The surface we're looking at today belongs to a type II toxin-antitoxin system HicB family antitoxin from Lentzea. It takes in the edge of a small sheet, the acidic face of a neighbouring helix and a loop near the end of the chain, and our 93-residue minibinder was modelled lying across it. Every structure and outcome you'll hear about was computed, and none was checked at the bench.

Here is the target: MSAAVHFESYSEGRANLKTLLDAAEQGRVATLRRDRHTAVVVDSDRMRHFLSSVVPSHASVVPENGGWSVFIPGLPVSADGNSFDEAITEMIDALREYAEDWQARLRDAPNHRENWGIVALIVLSTDEQLQAWLVG

And here is the starting binder: MSREEKIEQLREAKERLIELLRERLEGFELLEEEVDEENVFARVRFRVGNRSFVVELDGDLEVQYLSARAGKGRPEAEQEEVVEVVRERLRER

Here is the predicted structure of the unmutated complex.
Amino acid sequence: MSAAVHFESYSEGRANLKTLLDAAEQGRVATLRRDRHTAVVVDSDRMRHFLSSVVPSHASVVPENGGWSVFIPGLPVSADGNSFDEAITEMIDALREYAEDWQARLRDAPNHRENWGIVALIVLSTDEQLQAWLVG
Amino acid sequence: MSREEKIEQLREAKERLIELLRERLEGFELLEEEVDEENVFARVRFRVGNRSFVVELDGDLEVQYLSARAGKGRPEAEQEEVVEVVRERLRER
């Protein structure tokens, strides 16, 4: 069975949660309507892979002042370190803090609302995956 | 107020913020500054010692976000409070 899965209400979705999750794991389109909104249930590894392929970091990692600086043009994050690895670690921490602030306060601000994809990627990624995203 | 007047006020607020930071923070170095006229915000990236920071002002001339590695953003901080937030973050390491 590879057809899309859809439930038209919260009650149906709750009663069939296993079916929704199984469909998502199999890579099928799995949706649930609640009132006026339709949500999609997506396997996190599949979503992360998609986001990493369409949302490049454009990070600049440069030697500076006897150390290393990292910034991402257009994103309000910046980091520094005494070594390349330290600077990357500091940037990962800054990205996680940004993602938390975005979800709490910034998601509807005009200069931040377009950043959902980057925020989702940050939340769904391990530190190792973010490092690869920053340098890749 | 017209959009053009808002942008001019934003530029002036950005310059005032930069001068405040330069005056109050020993070791201040401006790295980048930007005014985005389409989305009506300003962004200032700077360094104090070996720590870097980003501050954004929105169209209401309020601090919308303050980022620092290894610091945290404080979107409700007023421009005068930015200096104290930076000093606080520098003490935290």

At the outset, the binder's second strand set R45 against target F71 and S78, paired R47 with target E64, and rested F41 on target N111. On its third strand, S52 hydrogen-bonded to target S78 and D80, and E56 to target N111 and H112. Further along, binder Y65 lay among target P76, Y98, D101 and L106, and binder R69 formed a salt bridge with target E90. A script chose the replacements, making each mutant from the best design so far, which I'll call the reference. Replacements always refer to the binder.

Carrying R45->L/R47->S, the binder was predicted to hold the target more weakly than the starting design did. The mutant had no reliable pose. R45 had hydrogen-bonded to target S78, and R47 to target S69 alongside its salt bridge with E64. Leucine and serine lack that charge and reach, which may explain the loss, though we can't divide the blame.

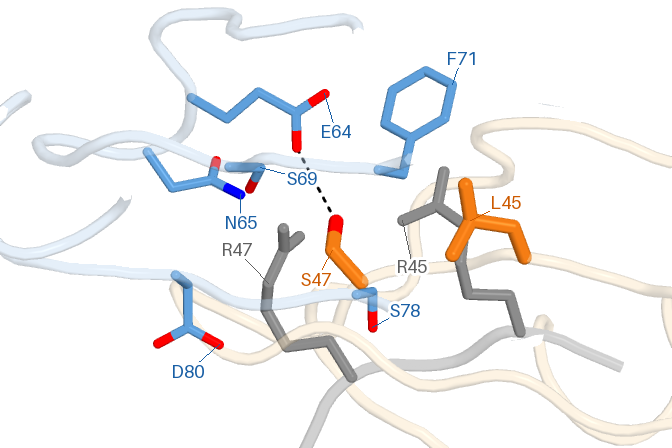
R45->L/R47->S near target E64, S69, F71 and S78, with old side chains in gray, new ones in orange and target residues in blue. Here and below, any dashes link polar atoms that lie close in one sampled model; the text counts only contacts that most of the models share.

As for A68->G, the binder ended up binding better in the model, and this became the reference. The loop alanine had only grazed target E97, and glycine grazed E97 and D101. Hydrogen bonds from binder R47 to target S69 and binder E56 to target N111 actually disappeared, so the contacts don't explain the gain. Perhaps glycine let the loop settle more comfortably.

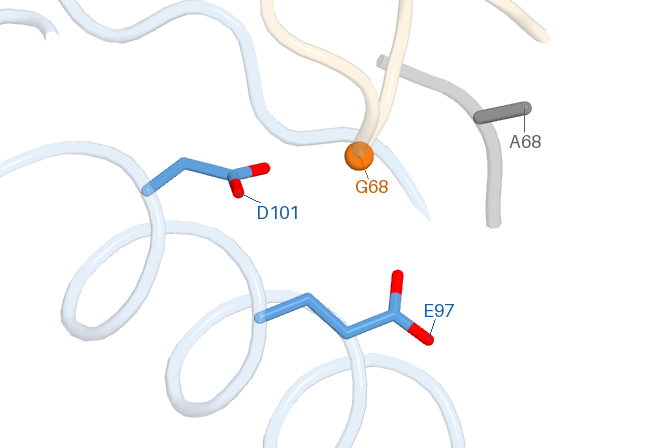
A68->G beside target E97 and D101, with the old binder laid onto the new pose.

For S52->Y/R74->E, predicted binding was lower. No convincing pose emerged. Serine had hydrogen-bonded to target S78 and D80, whereas R74 had only brushed target R105. A tyrosine may be too bulky against that strand, and glutamate added negative charge near an acidic surface, so either could have contributed.

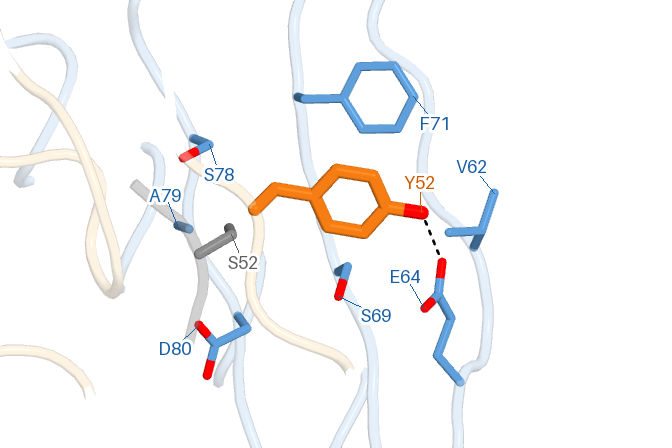
S52->Y near target S69, F71, S78, A79 and D80.

With F41->Y/S52->V, computed binding came out weaker than for the reference. Again the binder couldn't be placed with confidence. F41 had rested on target N111, and tyrosine added only a hydroxyl. Valine is small, but it is branched and cannot make serine's side-chain hydrogen bonds. That made position 52 a suspect, without isolating it.

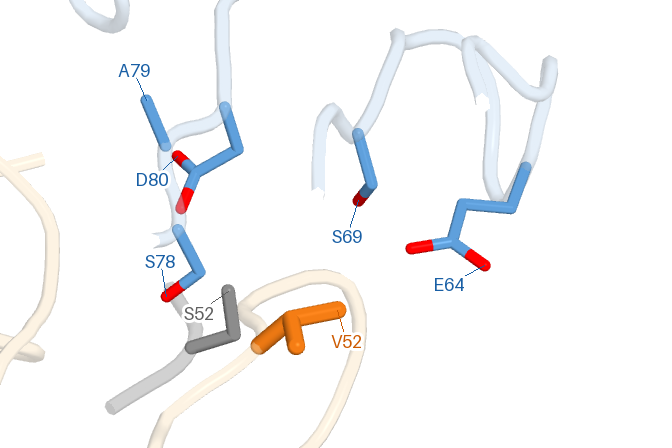
S52->V near target S78, A79 and D80.

Basically, Y65->R/E78->P pushed predicted binding sharply upward, and both replacements were carried forward. On the fourth strand, arginine kept tyrosine's packing against target P76 and Y98, gave up L106, and added a salt bridge to D101 and a hydrogen bond to the P76 backbone. Position 78, in the binder's second helix, made no lasting contact before or after.

The pose also shifted, bringing new hydrogen bonds from the backbones of binder S52 and R69 to target S78, and from that of binder Q64 to target R105. A positive charge beside D101 is an appealing explanation, but the proline may have helped reposition things.

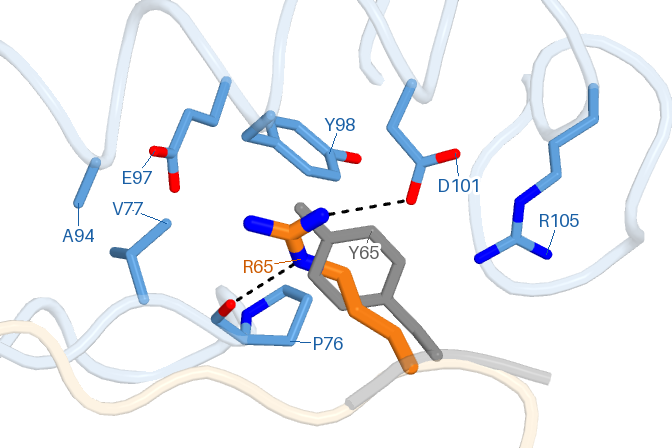
Y65->R among target P76, Y98, D101 and R105.

So here's the deal with R69->Q/G71->W: the mutant was predicted to bind far worse. In the reference, R69 lay along the acidic helix, forming salt bridges with target E90, D93 and E97, while its backbone paired with target S78 and D80. Binder G71 paired with the D80 backbone too. Glutamine merely skimmed target E97, tryptophan skimmed target R105, and the loop's hydrogen bonds to target G81, N82 and E86 went. Lost charge and added bulk could each have dislodged it.

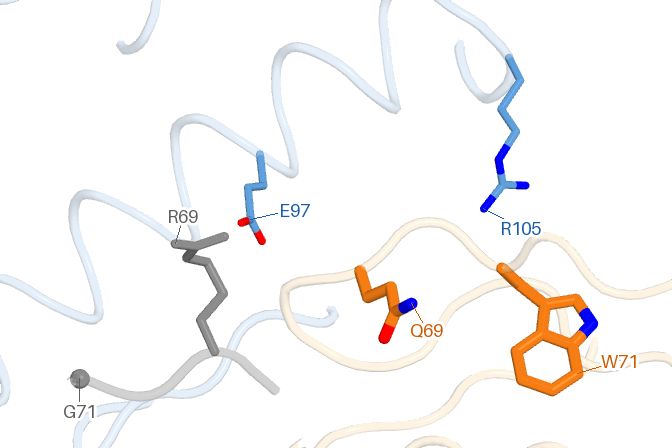
R69->Q/G71->W with target E97 and R105, the old binder laid onto the new pose.

Carrying R51->Y, the binder formed a much weaker modelled interaction than the reference. Both residues, on the third strand, made only glancing contact with target D80, and the nearby binder loop even gained contacts with target G81 and E86. So the contacts don't account for this one. My guess is that a positive charge near D80 mattered even without a steady salt bridge.

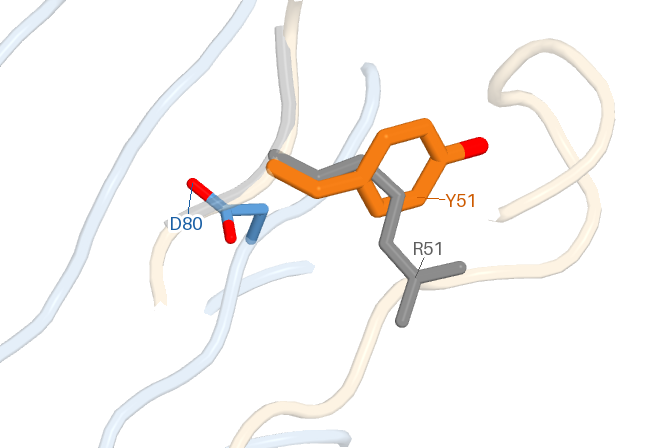
R51->Y beside target D80.

As for N39->M/R69->F, predicted binding ended up far worse. Methionine, in a binder loop, kept asparagine's contact with target P110 but lost N111. Phenylalanine held none of arginine's contacts, and binder G71 let go of the target D80 backbone. Both neutral substitutes for R69 had now lost the grip on the acidic helix, suggesting that its charge mattered, although neither came alone.

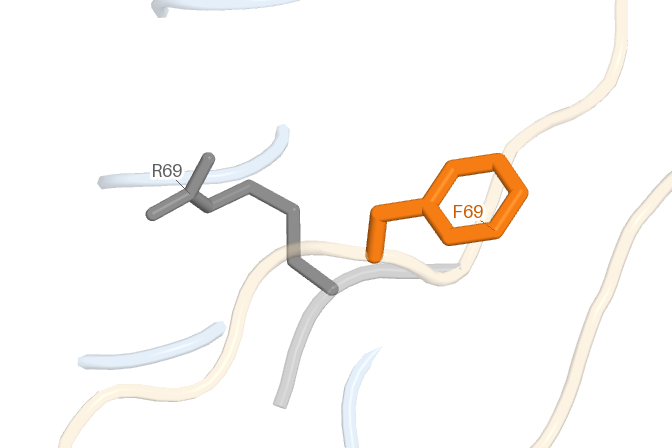
R69->F with the old binder laid onto the new pose and no target residue near enough to draw.

For R45->V/F53->L, computed binding was much lower. Valine still leaned on target F71, as arginine had, and leucine stayed at the fringe of target S78, like phenylalanine before it. Binder L31 and E32 even gained contact with target F71. The contacts leave this unexplained, though smaller side chains on adjacent strands may have supported the binder's sheet less well.

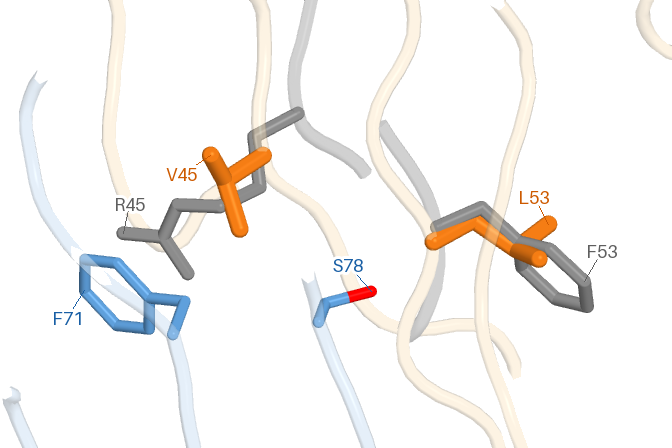
R45->V/F53->L near target F71 and S78.

With F41->R/G71->S, binding came out weaker than for the reference in the prediction. Yet arginine added a hydrogen bond to target N111 and contact with P110. Serine kept the backbone pairing with target D80 and reached N82, E86 and E90. Meanwhile, binder R69 lost its packing on target E90, and backbone hydrogen bonds from binder S52 to target S78 and binder K72 to target E86 vanished. The new contacts may have come at their neighbours' expense.

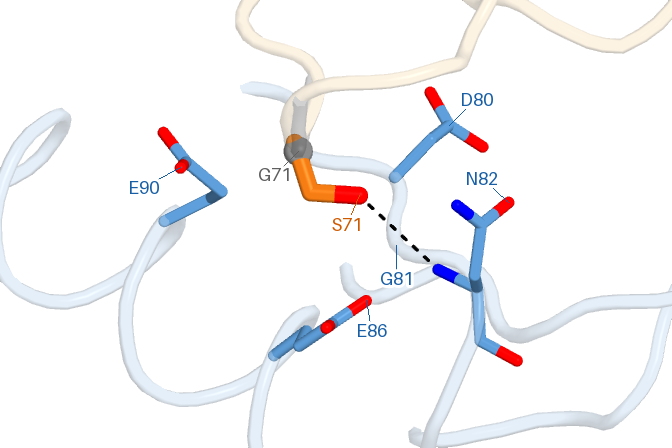
G71->S among target D80, G81, N82, E86 and E90.

Basically, F46->L/R65->K nudged nothing out of the site and pushed predicted binding upward, making this the new reference. Position 46, on the second strand, had no sustained target contact either way. Lysine kept the salt bridge with target D101 and the packing on P76, but gave up Y98 and the hydrogen bond to the P76 backbone, and sat near the like charge of target R105.

That hardly sounds like a gain, and binder S52 and K72 lost hydrogen bonds as well. However, binder R51 now formed a salt bridge with target D80, binder V54 met target V77, and binder E56 regained target N111. The benefit may have come from this wider adjustment, through either replacement.

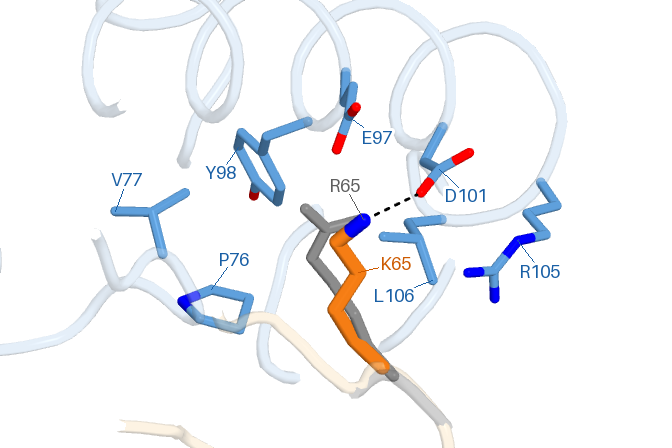
R65->K among target P76, Y98, D101 and R105.

So here's what happened with R74->T: the model had it binding worse. This loop arginine had lain against target D80 and G81, with a salt bridge to D80. Threonine scarcely reached target N82. Binder R51 lost its own salt bridge to D80, and binder K72 its hydrogen bond to N82, although binder S52 recovered one to D80. A long, positive side chain seemed to help hold this corner together.

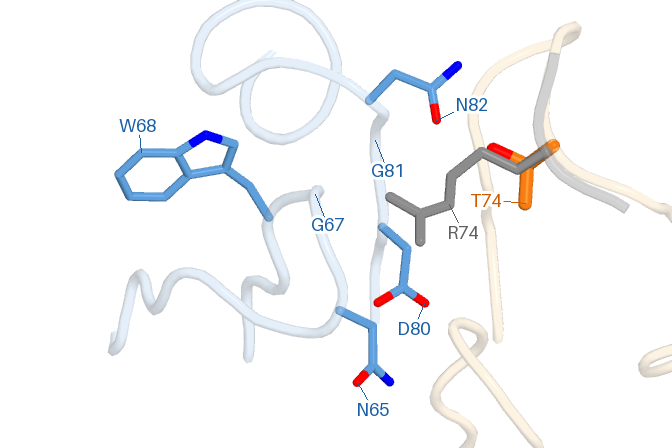
R74->T near target D80, G81 and N82.

Carrying N39->Y/A70->N, the binder was expected to bind far more weakly than the reference. Tyrosine sat on target P110 and N111 as asparagine had, and position 70 remained on the margins of target D80 and E90. The losses were elsewhere: binder R51, V54 and K72 gave up contacts with target D80, V77 and N82, respectively. Either larger residue might have disturbed the seating.

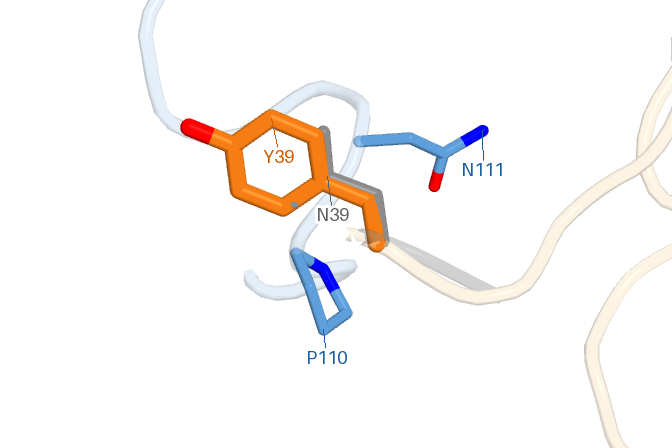
N39->Y beside target P110 and N111.

As for G71->F, the binder ended up with far worse predicted binding. Here we had position 71 on its own. Glycine's backbone pairing with target D80 disappeared, phenylalanine found no stable contact, and the pose moved, costing binder V54 and Q64 contacts too. A new salt bridge from binder R93 to target D80 evidently didn't compensate. Taken with the tryptophan and serine mutants, this suggested that the loop fitted best with no side chain here.

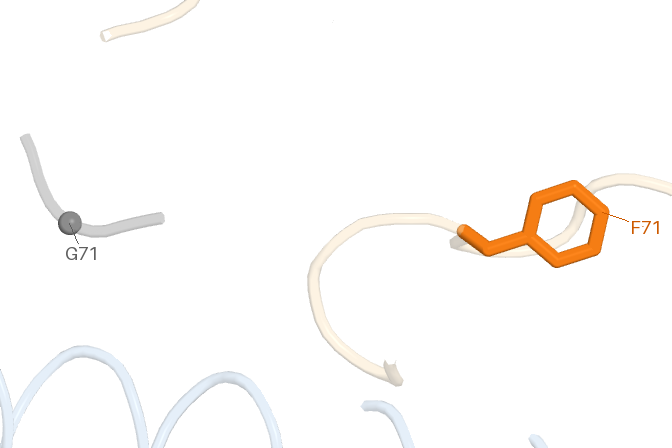
G71->F with the old binder laid onto the new pose and no target residue within drawing range.

For S52->V/Q64->I, modelled binding was far lower. The mutant found no dependable pose. Glutamine had hydrogen-bonded to target N111 and H112, which isoleucine's side chain cannot do, besides touching L106 and bonding to R105 through its backbone. S52 now bonded to target S78 and D80 through its backbone only, so if valine contributed, its shape may have mattered more than the missing hydroxyl.

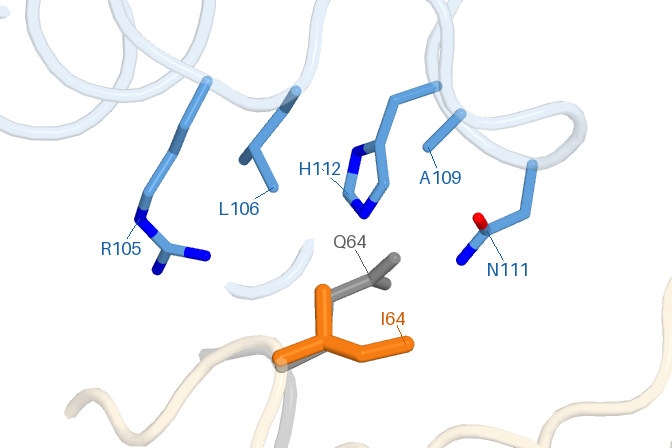
Q64->I among target R105, L106, N111 and H112.

With F41->R/K65->R, predicted binding came out below the reference. Arginine at 41 again hydrogen-bonded to target N111, and arginine at 65 recovered target Y98 and the P76 backbone while keeping D101. But binder E56 and Q64 lost hydrogen bonds to target N111 and H112, respectively, and binder V54 left target V77. Since both mutants with R41 fell behind, we can't simply conclude that lysine beats arginine at 65.

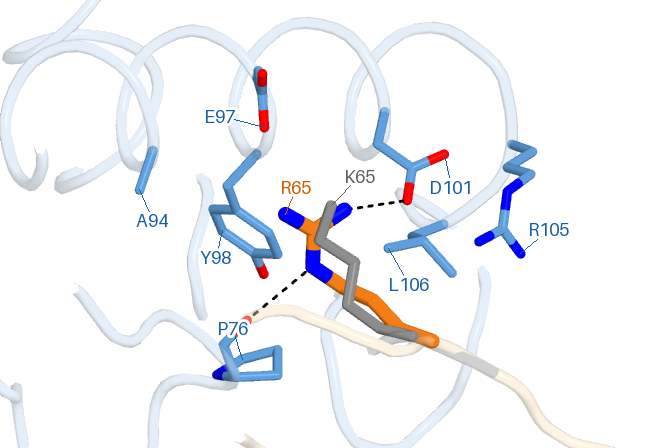
K65->R among target P76, Y98, D101 and R105.

Basically, G49->K/E56->D pushed computed binding downward. Glycine, in a binder loop, had only just reached target N65, and lysine made no lasting contact. Glutamate had rested on target P76 and hydrogen-bonded to N111 and H112, all of which aspartate only grazed. Binder R45 gained hydrogen bonds to the target backbone, while binder R43 lost its packing on target G74. Aspartate has the same charge but is a carbon shorter, so reach was the likely problem.

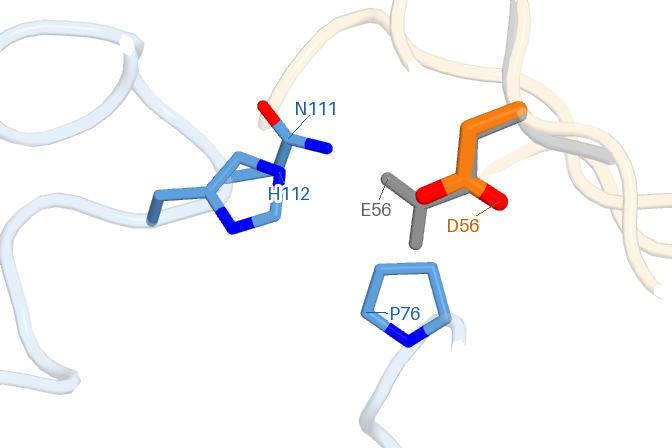
E56->D near target P76, N111 and H112.

So here's the deal with F41->L/R43->H: it bound far worse, according to the prediction. Leucine still met target N111. On the same strand, arginine had lain against target G74 and hydrogen-bonded to its backbone, whereas histidine only brushed N111. Histidine was probably too short to replace that link, though the lost aromatic ring at 41 may also have counted.

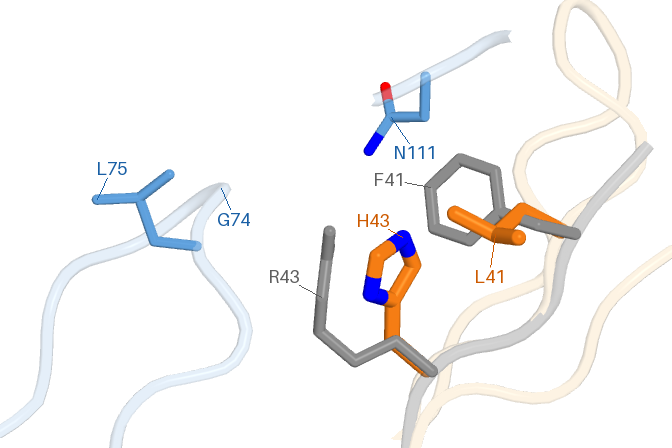
F41->L/R43->H near target G74, L75 and N111.

Carrying F41->H/G73->T, the binder made a much weaker predicted interaction than the reference. Histidine stayed on target N111. Glycine had sat lightly by target N82, but threonine turned up against target E97 and D101 in a shifted pose. Binder R51, V54 and E56 lost contacts with target D80, V77 and N111, respectively. A branched residue may have reshaped the loop, though I can't separate that from the histidine.

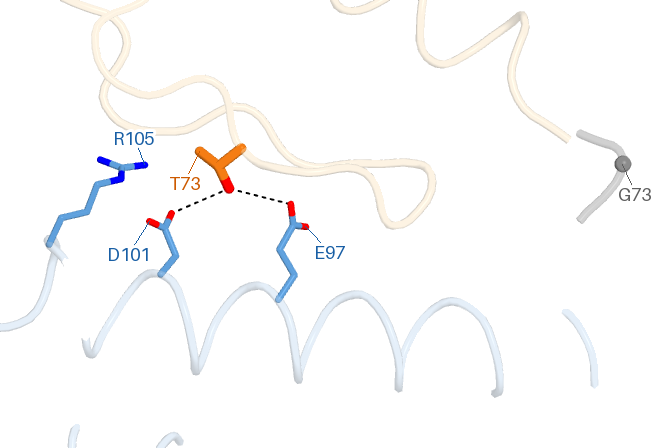
G73->T near target E97, D101 and R105, with the old binder laid onto the new pose.

The best design overall was therefore the reference reached with F46->L/R65->K. Relative to the start, it carried F46->L/Y65->K/A68->G/E78->P, and it was predicted to bind far better, with a confidently modelled interface.

Here is its sequence: MSREEKIEQLREAKERLIELLRERLEGFELLEEEVDEENVFARVRLRVGNRSFVVELDGDLEVQKLSGRAGKGRPEAPQEEVVEVVRERLRER

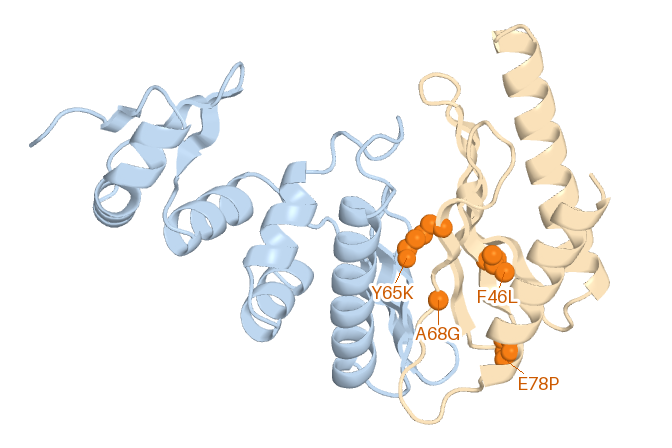
The whole final complex, with the target in pale blue, the binder in pale orange and side chains that differ from the start as orange spheres.

So what does this target want? The predictions favored positive side chains facing its acidic residues: binder R69 along target E90, D93 and E97, lysine or arginine at binder 65 beside target D101, binder R51 and R74 around target D80, and binder R47 at target E64. They also favored backbone hydrogen bonds to the target's strand at S78 and D80, supplied by binder S52, R69 and G71, with serine kept at 52 and glycine at 68, 71 and probably 73.

At the target's N111 and H112, they favored polar side chains with enough reach, binder E56 and Q64, with N39 and F41 resting nearby. Binder V54 covered target P76 and V77, and binder R43 and R45 met target G74 and F71. Many of these preferences came from paired replacements, so hold them loosely.

What the predictions discouraged was trading those arginines for neutral residues, putting bulk at 52 or in place of the loop glycines, and shortening the side chains that reach across the interface. An extra contact at the replaced residue was no guarantee of better predicted binding, especially when its neighbours lost theirs.